The target is a CENP-V/GFA domain-containing protein from Hyphomicrobiales.

Target sequence, possibly a single domain: MTERIETAGCFCGAIRAECRGEPFWINYDHDDDCRRAIGGPLTVWIGYRPEQFNIVQGMVKTYSKTPGVVRSFCGRCGSSIGYHDDGIPDEQYLTIGFF

Starting antibody Fv, numbered sequentially along its heavy (H:) and light (L:) chains: VH: EVQLQQSGPELVQPGASVKISCKTSGYDITKYAMHWVKQSHGKSLEWIGGIYLRYDKTSYKQSFKDKATLTVDKSSSTAYMELNSLTSEDSAVYYCATVRFSYWGQGTLVTVSA VL: DILLTQSPAILSVSPGERVSFSCRASQSIFYLLHWFQQRINGSPRLLIEYASSLASGIPSRFSGSGSGTDFTLTINSVESEDIADYYCQQGGNYPLTFGSGTKLEIK

Predicted starting complex, target first:
Amino acid sequence: MTERIETAGCFCGAIRAECRGEPFWINYDHDDDCRRAIGGPLTVWIGYRPEQFNIVQGMVKTYSKTPGVVRSFCGRCGSSIGYHDDGIPDEQYLTIGFF
Amino acid sequence: EVQLQQSGPELVQPGASVKISCKTSGYDITKYAMHWVKQSHGKSLEWIGGIYLRYDKTSYKQSFKDKATLTVDKSSSTAYMELNSLTSEDSAVYYCATVRFSYWGQGTLVTVSA
Amino acid sequence: DILLTQSPAILSVSPGERVSFSCRASQSIFYLLHWFQQRINGSPRLLIEYASSLASGIPSRFSGSGSGTDFTLTINSVESEDIADYYCQQGGNYPLTFGSGTKLEIK
Repeated sequence: MTERIETAGCFCGAIRAECRGEPFWINYDHDDDCRRAIGGPLTVWIGYRPEQFNIVQGMVKTYSKTPGVVRSFCGRCGSSIGYHDDGIPDEQYLTIGFF
Repeated sequence: EVQLQQSGPELVQPGASVKISCKTSGYDITKYAMHWVKQSHGKSLEWIGGIYLRYDKTSYKQSFKDKATLTVDKSSSTAYMELNSLTSEDSAVYYCATVRFSYWGQGTLVTVSA
Repeated sequence: DILLTQSPAILSVSPGERVSFSCRASQSIFYLLHWFQQRINGSPRLLIEYASSLASGIPSRFSGSGSGTDFTLTINSVESEDIADYYCQQGGNYPLTFGSGTKLEIK
């Protein structure tokens, strides 16, 4: 039995990633910080454990407004990629648009 | 200004329990994880666990799951770590830290001796 | 558990010299690597977060670089106040782990 591999990438293709297996959580987020960070009315976060997620090409840029929370994006095209909170380090959230 | 004030040093006998407090001010204790870290004399830092009220989550390093209990009293803005069944191997300085480890308590020395 | 290996264990340099600290992770932790300073009898102090971002209030002579598994903390021109132990720490998976530390000595 072969584990599912989902591929992901930013708009320009400079960032590529692979996610192995099933996400542990999928949720909607319409918080004000999320809306402003994404530039939309909401986003869907796809949650993976760190061992499931791997950047296979490129390097993300990061920004942190709220201490303990970091958002990642492509420095070339601006695509939003991920969200991580230091209080729950084993949860890596990726935007649905990354897939 | 964020401040974390820990309770004072403890000298205890083997088999006893100790409860270390970490009183916070200058931020909302419910918005950030509170972490606890052990540092034995002359050794590196070891993460014990963290409590994060926003997500109703408490996590422990496996070796501390039966040793440490983390709690928070919101009304006093105080985090606690209880260590049970103490042995000489538990003698160390224990730190609380919050906000991406940006703020640390001053440390609490625990000495376990006969 | 993610092992962080710091080298060397001790650095001894003169004031004004450039010094670099190495931290190697046993598996990729992306950019989730942080650096701390601990002076004698003091609590750890955050220097660098997310591999390369200078923490608030930290002098610009400190910088960080690297990603994946290989990370470096650099002090461009060492000052006497920099005498301390330096630790890396990963925030990318449970359990959170710290490196073994590098002691900086200044002549």

Every structure and binding outcome here is a prediction from modelled complexes, with nothing measured.

## Smaller side chains

What does H:Y52G + L:Y94I + L:L96I do to the starting design, our first reference? In CDR-H2, H:Y52 hydrogen-bonds to the target's D85 and touches G87 (target residues carry no prefix). In CDR-L3, L:Y94 and L:L96 both rest against P89.

The result is a predicted loss, with no reliable pose. Removing two aromatic rings may leave this target loop poorly covered.

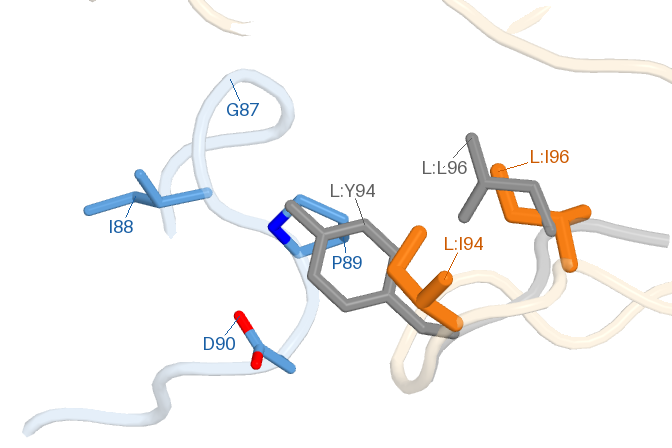
L:Y94I + L:L96I near G87, I88, P89 and D90, with old side chains gray, new ones orange and target residues blue. Only one of the repeated predictions is pictured each time, with dashes for its possible hydrogen bonds; the discussion ignores those that don't recur across predictions.

## Around D85 and P89

How does H:Y55F + L:G92S + L:Y94K + L:L96Y fare? H:Y55 hydrogen-bonds to D85 and leans on I88, L:G92 grazes P50 and P89, and the other two flank P89.

This mutant is expected to be a weaker binder, and its placement is uncertain. Phenylalanine lacks the hydroxyl that D85 accepts, one possible cause among several.

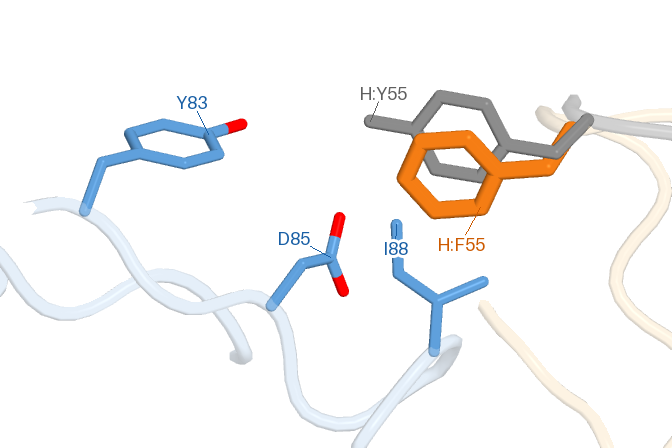
H:Y55F near Y83, D85 and I88, with the mutant overlaid on the reference pose.

## Two amides and a methyl

What about H:Y52N + L:G92A + L:N93Q? The first two sit beside D85 and P50 respectively, while L:N93 hydrogen-bonds to E51.

The modelled interface improves greatly, and this becomes the reference. L:A92 settles against P50 and forms a backbone hydrogen bond with D90, while H:N52 and L:Q93 only brush the target. H:R54 gains a salt bridge to D85, and H:Y55 shifts from I88 toward D85. Alanine may steady CDR-L3 while the smaller H:N52 makes room for its neighbours, though neither is tested alone.

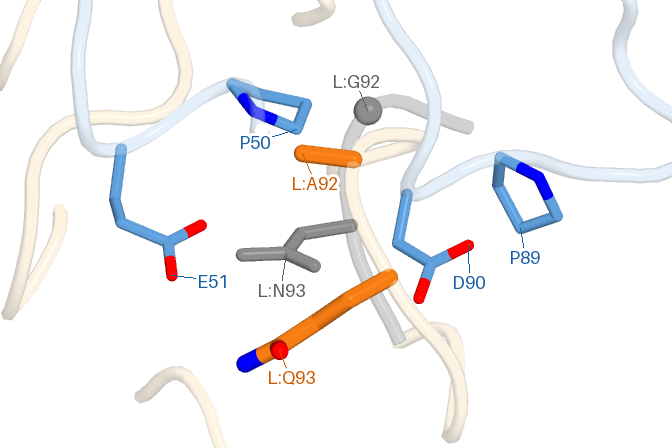
L:G92A + L:N93Q beside P50, E51, P89 and D90.

## The CDR-H3 arginine

Can H:R100N + L:Y50I stand in for two big side chains? H:R100 hydrogen-bonds to S64 and lies against D86, while L:Y50 in CDR-L2 covers T62 and V70.

A large predicted loss follows, and no dependable pose emerges. Both replacements are shorter and may fail to reach these surfaces.

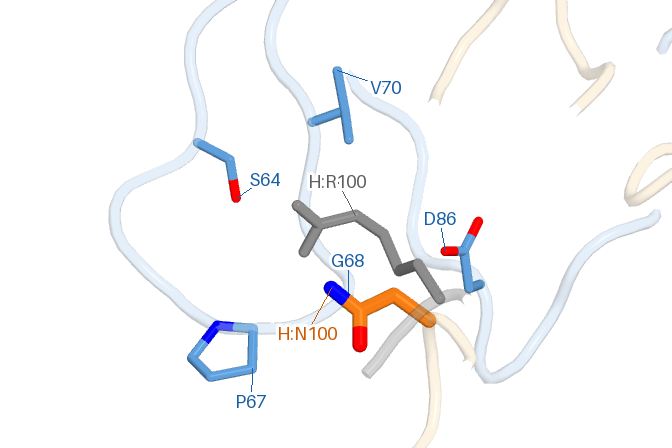
H:R100N near S64, P67, G68, V70 and D86.

## Two polar contacts

Does H:R54T + L:S53A matter? H:R54 supplies the salt bridge to D85, and L:S53 hydrogen-bonds to T62.

The modelled interface deteriorates. H:T54 makes no lasting contact, and L:A53 merely skims T62. Losing both polar interactions probably outweighs the packing that L:Y31 gains on S72.

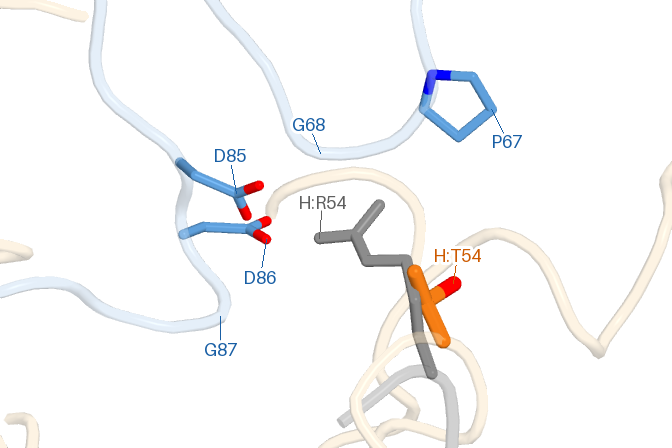
H:R54T near D85, D86 and G87.

## Charges for tyrosines

What happens with H:Y55R + L:S28A + L:Y31D + L:G91S? H:Y55 holds D85. In CDR-L1, L:S28 contacts E51 and the F53 backbone, while L:Y31 rests on V60 and hydrogen-bonds to S72. L:G91 lies just within reach of H84 and P89.

This is expected to be a much weaker binder, with no trustworthy pose. A charged aspartate beside hydrophobic V60 is a plausible culprit, though the four effects cannot be separated.

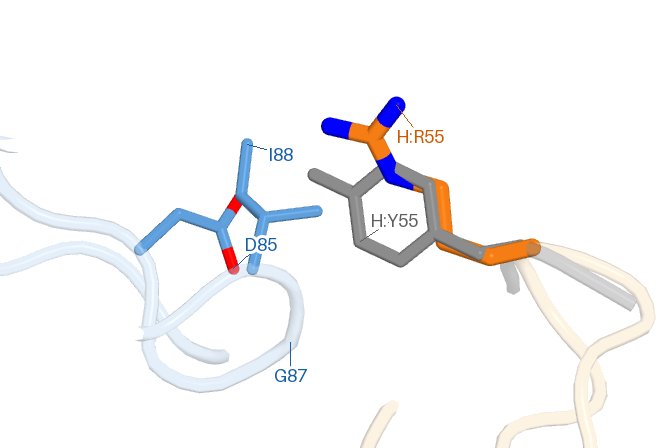
H:Y55R near D85, G87 and I88, with the mutant superposed on the reference pose.

## The CDR-L1 rings

How about H:Y55R + L:F30Y + L:Y31S? Alongside the tyrosines at D85 and V60, this alters L:F30, which nestles among P50, F53, N54, I55, Q92 and L94.

The predicted loss is large, and the binder's position is unresolved. A hydroxyl may fit poorly in the largely hydrophobic site around L:F30, and serine cannot cover V60 as a ring does.

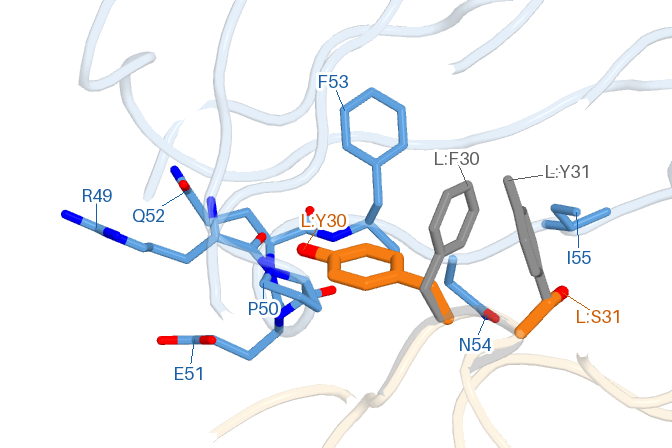
L:F30Y + L:Y31S near P50, F53, N54 and I55, with the mutant placed on the reference pose.

## Facing P67

What does H:Y32W + H:V99P bring? H:Y32 in CDR-H1 rests on P67, while H:V99 in CDR-H3 has no persistent contact in the reference.

It brings a predicted gain and becomes the reference. H:W32 spans T66 and P67, and H:P99 meets P67 and G68. H:H35 and the H:R100 backbone both gain hydrogen bonds to D86. The broader ring and rigid proline may together seat the heavy chain more snugly.

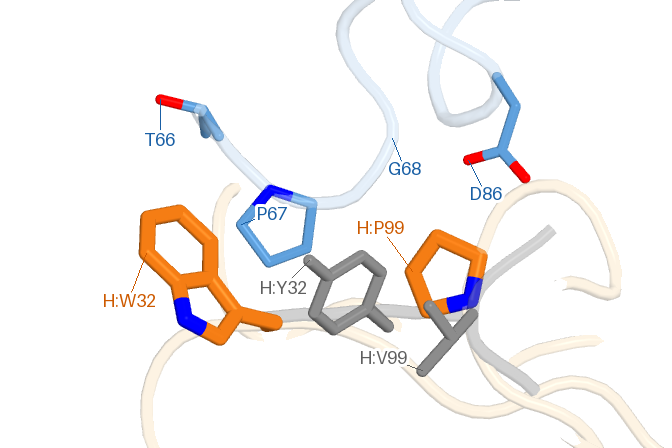
H:V99P + H:Y32W beside T66, P67, G68 and D86.

## An aspartate and two leucines

Where does H:W32Y + H:P99D + L:Y31L + L:Y94L lead? The heavy-chain pair covers P67. L:Y31 touches I55, V60 and S72, while L:Y94 rests on P89 and hydrogen-bonds to the D86 backbone.

The modelled interface deteriorates sharply. H:D99 puts a negative charge close to D86, likely causing repulsion, and H:H35 loses its bond there. H:Y32 no longer reaches T66. The leucines keep some packing but cannot make the tyrosines' hydrogen bonds.

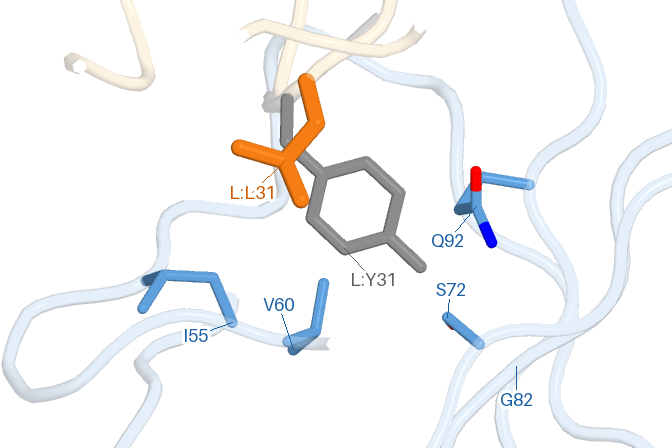
L:Y31L near I55, V60 and S72.

## A ring in CDR-H3

What comes of H:N52L + H:R100Y + L:S53A? H:N52 grazes G87, H:R100 reaches S64, G68, V70 and D86, and L:S53 bonds to T62.

The mutant is expected to be a weaker binder. H:L52 remains peripheral. H:Y100 finds new hydrogen bonds around H84 and D86 but gives up S64, and the T62 bond goes too. Arginine's reach and positive charge may suit this acidic neighbourhood better.

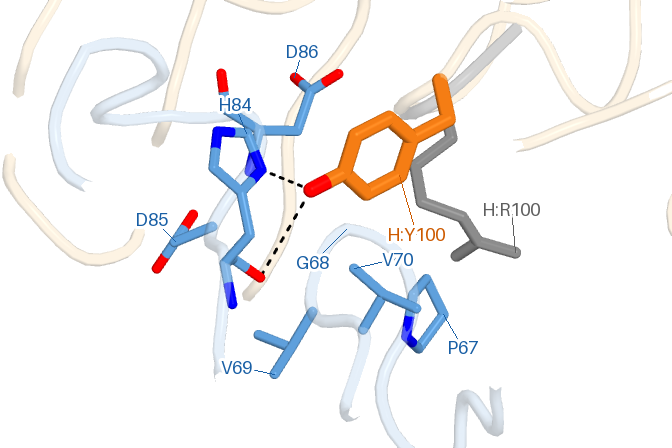
H:R100Y near G68, V70, H84, D85 and D86.

## Between P50 and H84

How does L:L32Y + L:A92G + L:Y94L play out? L:L32 fits between P50 and H84, L:A92 contacts P50 and D90, and L:Y94 links P89 with the D86 backbone.

It gives a large predicted loss and no convincing pose. Tyrosine may crowd the site of L:L32, while the other mutations remove a packing methyl and a bonding hydroxyl.

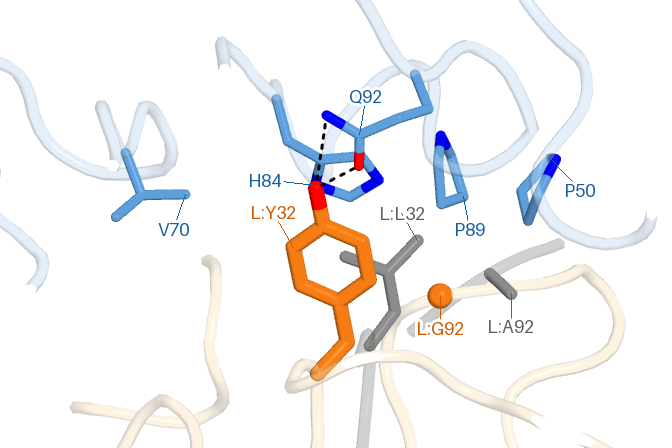
L:L32Y + L:A92G near P50, H84, P89 and Q92.

## Across two light-chain loops

What is the effect of L:I29R + L:Y31M + L:L32F + L:Y50L? L:I29 brushes P50, L:Y31 bonds to S72, L:L32 touches P50 and H84, and L:Y50 hydrogen-bonds to H84.

The modelled interface deteriorates. L:R29 gains a salt bridge to E51, but both tyrosine hydrogen bonds vanish, L:M31 moves to T62, and L:F32 trades P50 for Q92. The new charge pair apparently cannot make up for this.

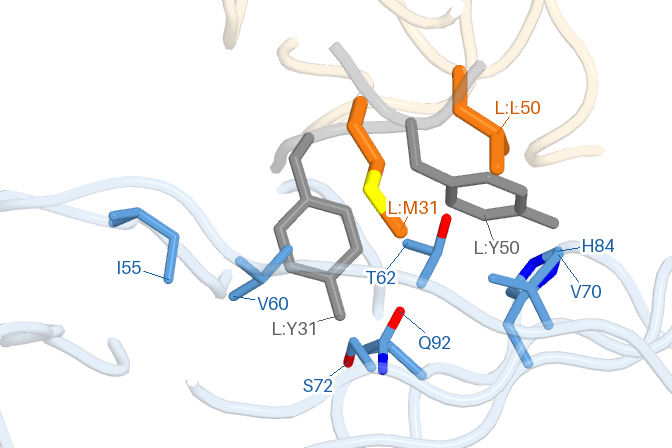
L:Y31M + L:Y50L near V60, T62, V70, S72 and H84.

## Lysine for arginine

Is H:R54K + L:Y31S + L:Y94L tolerated? These residues bond to D85, S72 and the D86 backbone, respectively.

A much weaker binder is expected, without a credible pose. Lysine keeps the positive charge, so suspicion falls more on the two missing tyrosines, although arginine's geometry may also count.

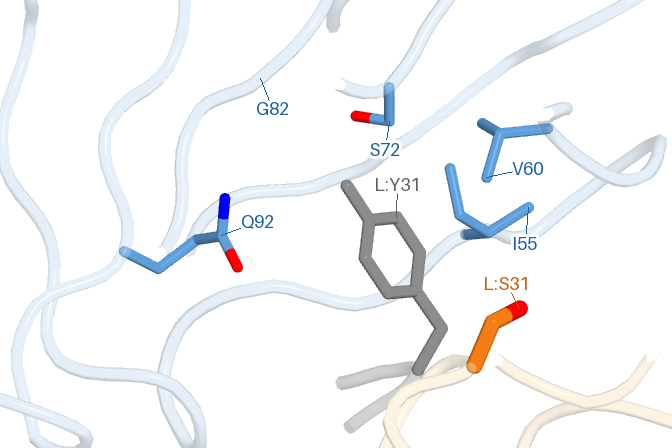
L:Y31S near I55, V60 and S72.

## Beside I55

What does L:F30Q + L:Y31I change? Both original rings touch I55, with L:F30 extending to F53 and L:Y31 to V60 and S72.

The outcome is a predicted loss. L:Q30 hydrogen-bonds to Q92 but lets go of N54 and I55, and L:I31 only skirts I55 and V60. These strands seem to favor broad aromatic surfaces.

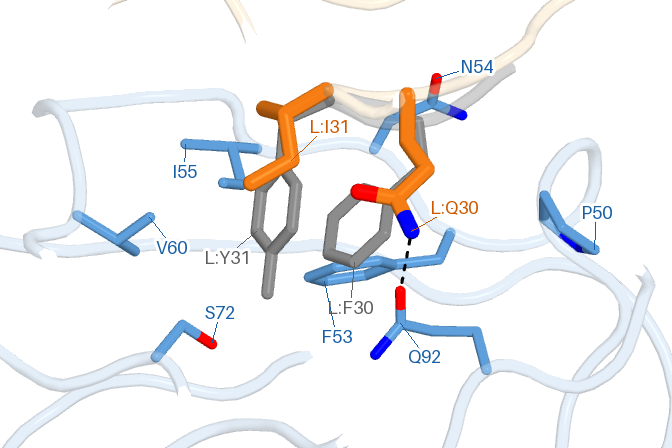
L:F30Q + L:Y31I near F53, I55, V60, S72 and Q92.

## At the rim

How much does H:Y27F + L:I29A matter? H:Y27 in CDR-H1 rests on P67, and L:I29 has only a glancing contact with P50.

The modelled interface deteriorates greatly. Neither new residue keeps a contact, H:H35 loses D86, and H:R100 leaves G68 and V70. The small direct changes hardly explain this, but the original residues may support their loops' shapes.

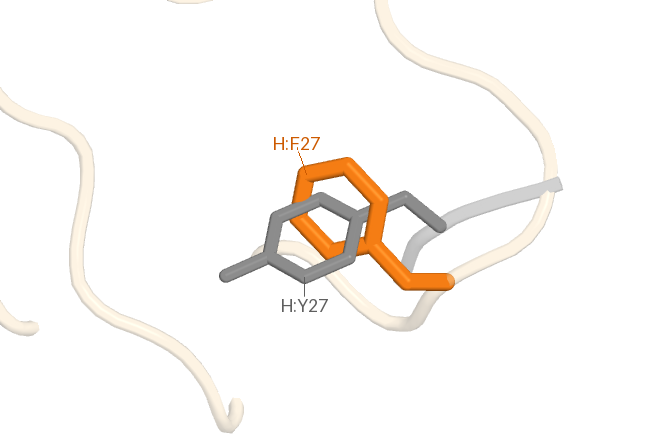
H:Y27F with the reference overlaid on the mutant's pose, and no target residue near enough to draw.

## Behind the contacts

What follows from H:F101L + H:S102R + L:L32I + L:G91S? The two CDR-H3 residues make no regular target contact. L:L32 sits against P50 and H84, and L:G91 grazes H84 and P89.

This is a predicted gain, and the mutant becomes the reference. L:I32 keeps both partners, and the L:S91 backbone hydrogen-bonds to H84. H:L101 and H:R102 stay off the target, but H:P99 gains contact with D86 and H:R100 bonds to the P67 backbone, suggesting a subtle loop adjustment. L:G91S also appeared in a predicted loss, so it guarantees nothing by itself.

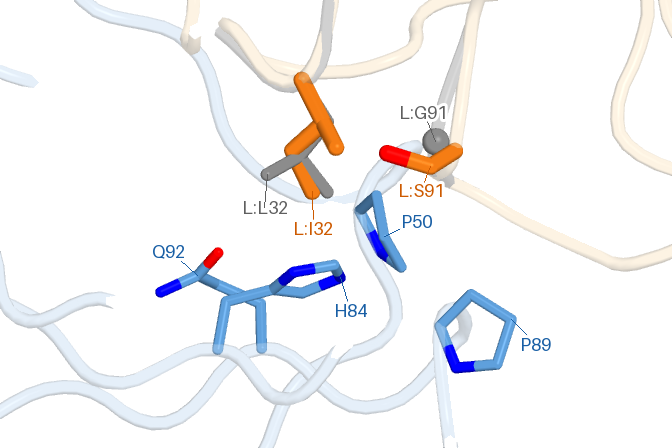
L:L32I + L:G91S beside P50, H84, P89 and Q92.

## What this target wants

The best design carries H:Y32W + H:Y52N + H:V99P + H:F101L + H:S102R + L:L32I + L:G91S + L:G92A + L:N93Q. Its interface is modelled with confidence, and it is expected to be a much stronger binder than the start.

Its sequence: VH: EVQLQQSGPELVQPGASVKISCKTSGYDITKWAMHWVKQSHGKSLEWIGGINLRYDKTSYKQSFKDKATLTVDKSSSTAYMELNSLTSEDSAVYYCATPRLRYWGQGTLVTVSA VL: DILLTQSPAILSVSPGERVSFSCRASQSIFYILHWFQQRINGSPRLLIEYASSLASGIPSRFSGSGSGTDFTLTINSVESEDIADYYCQQSAQYPLTFGSGTKLEIK

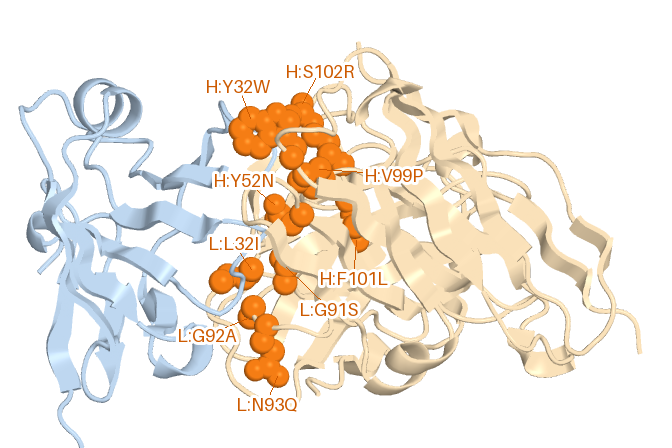
The final complex, with the target pale blue, the binder pale orange and side chains changed from the start as orange spheres.

Because mutations came in groups, these preferences are inferences. Around acidic D85 and D86, the predictions favor positive charges and hydrogen-bond donors: H:R54, H:Y55, H:H35 and H:R100, which also reaches S64. The T66 to G68 loop suits the rings of H:Y27, H:W32 and H:P99.

On the light chain, they favor L:F30 against F53 and I55, and tyrosines that both pack and hydrogen-bond: L:Y31 at V60 and S72, L:Y50 at V70 and H84, and L:Y94 at P89 and D86. P50 suits compact aliphatic groups such as L:I32 and L:A92, while T62 suits the hydroxyl of L:S53.

The predictions argue against negative charge near D86, an aromatic ring in place of L:I32, replacing those light-chain tyrosines, or trimming L:I29. A new salt bridge or hydrogen bond is no assurance of a predicted gain when established contacts are given up for it.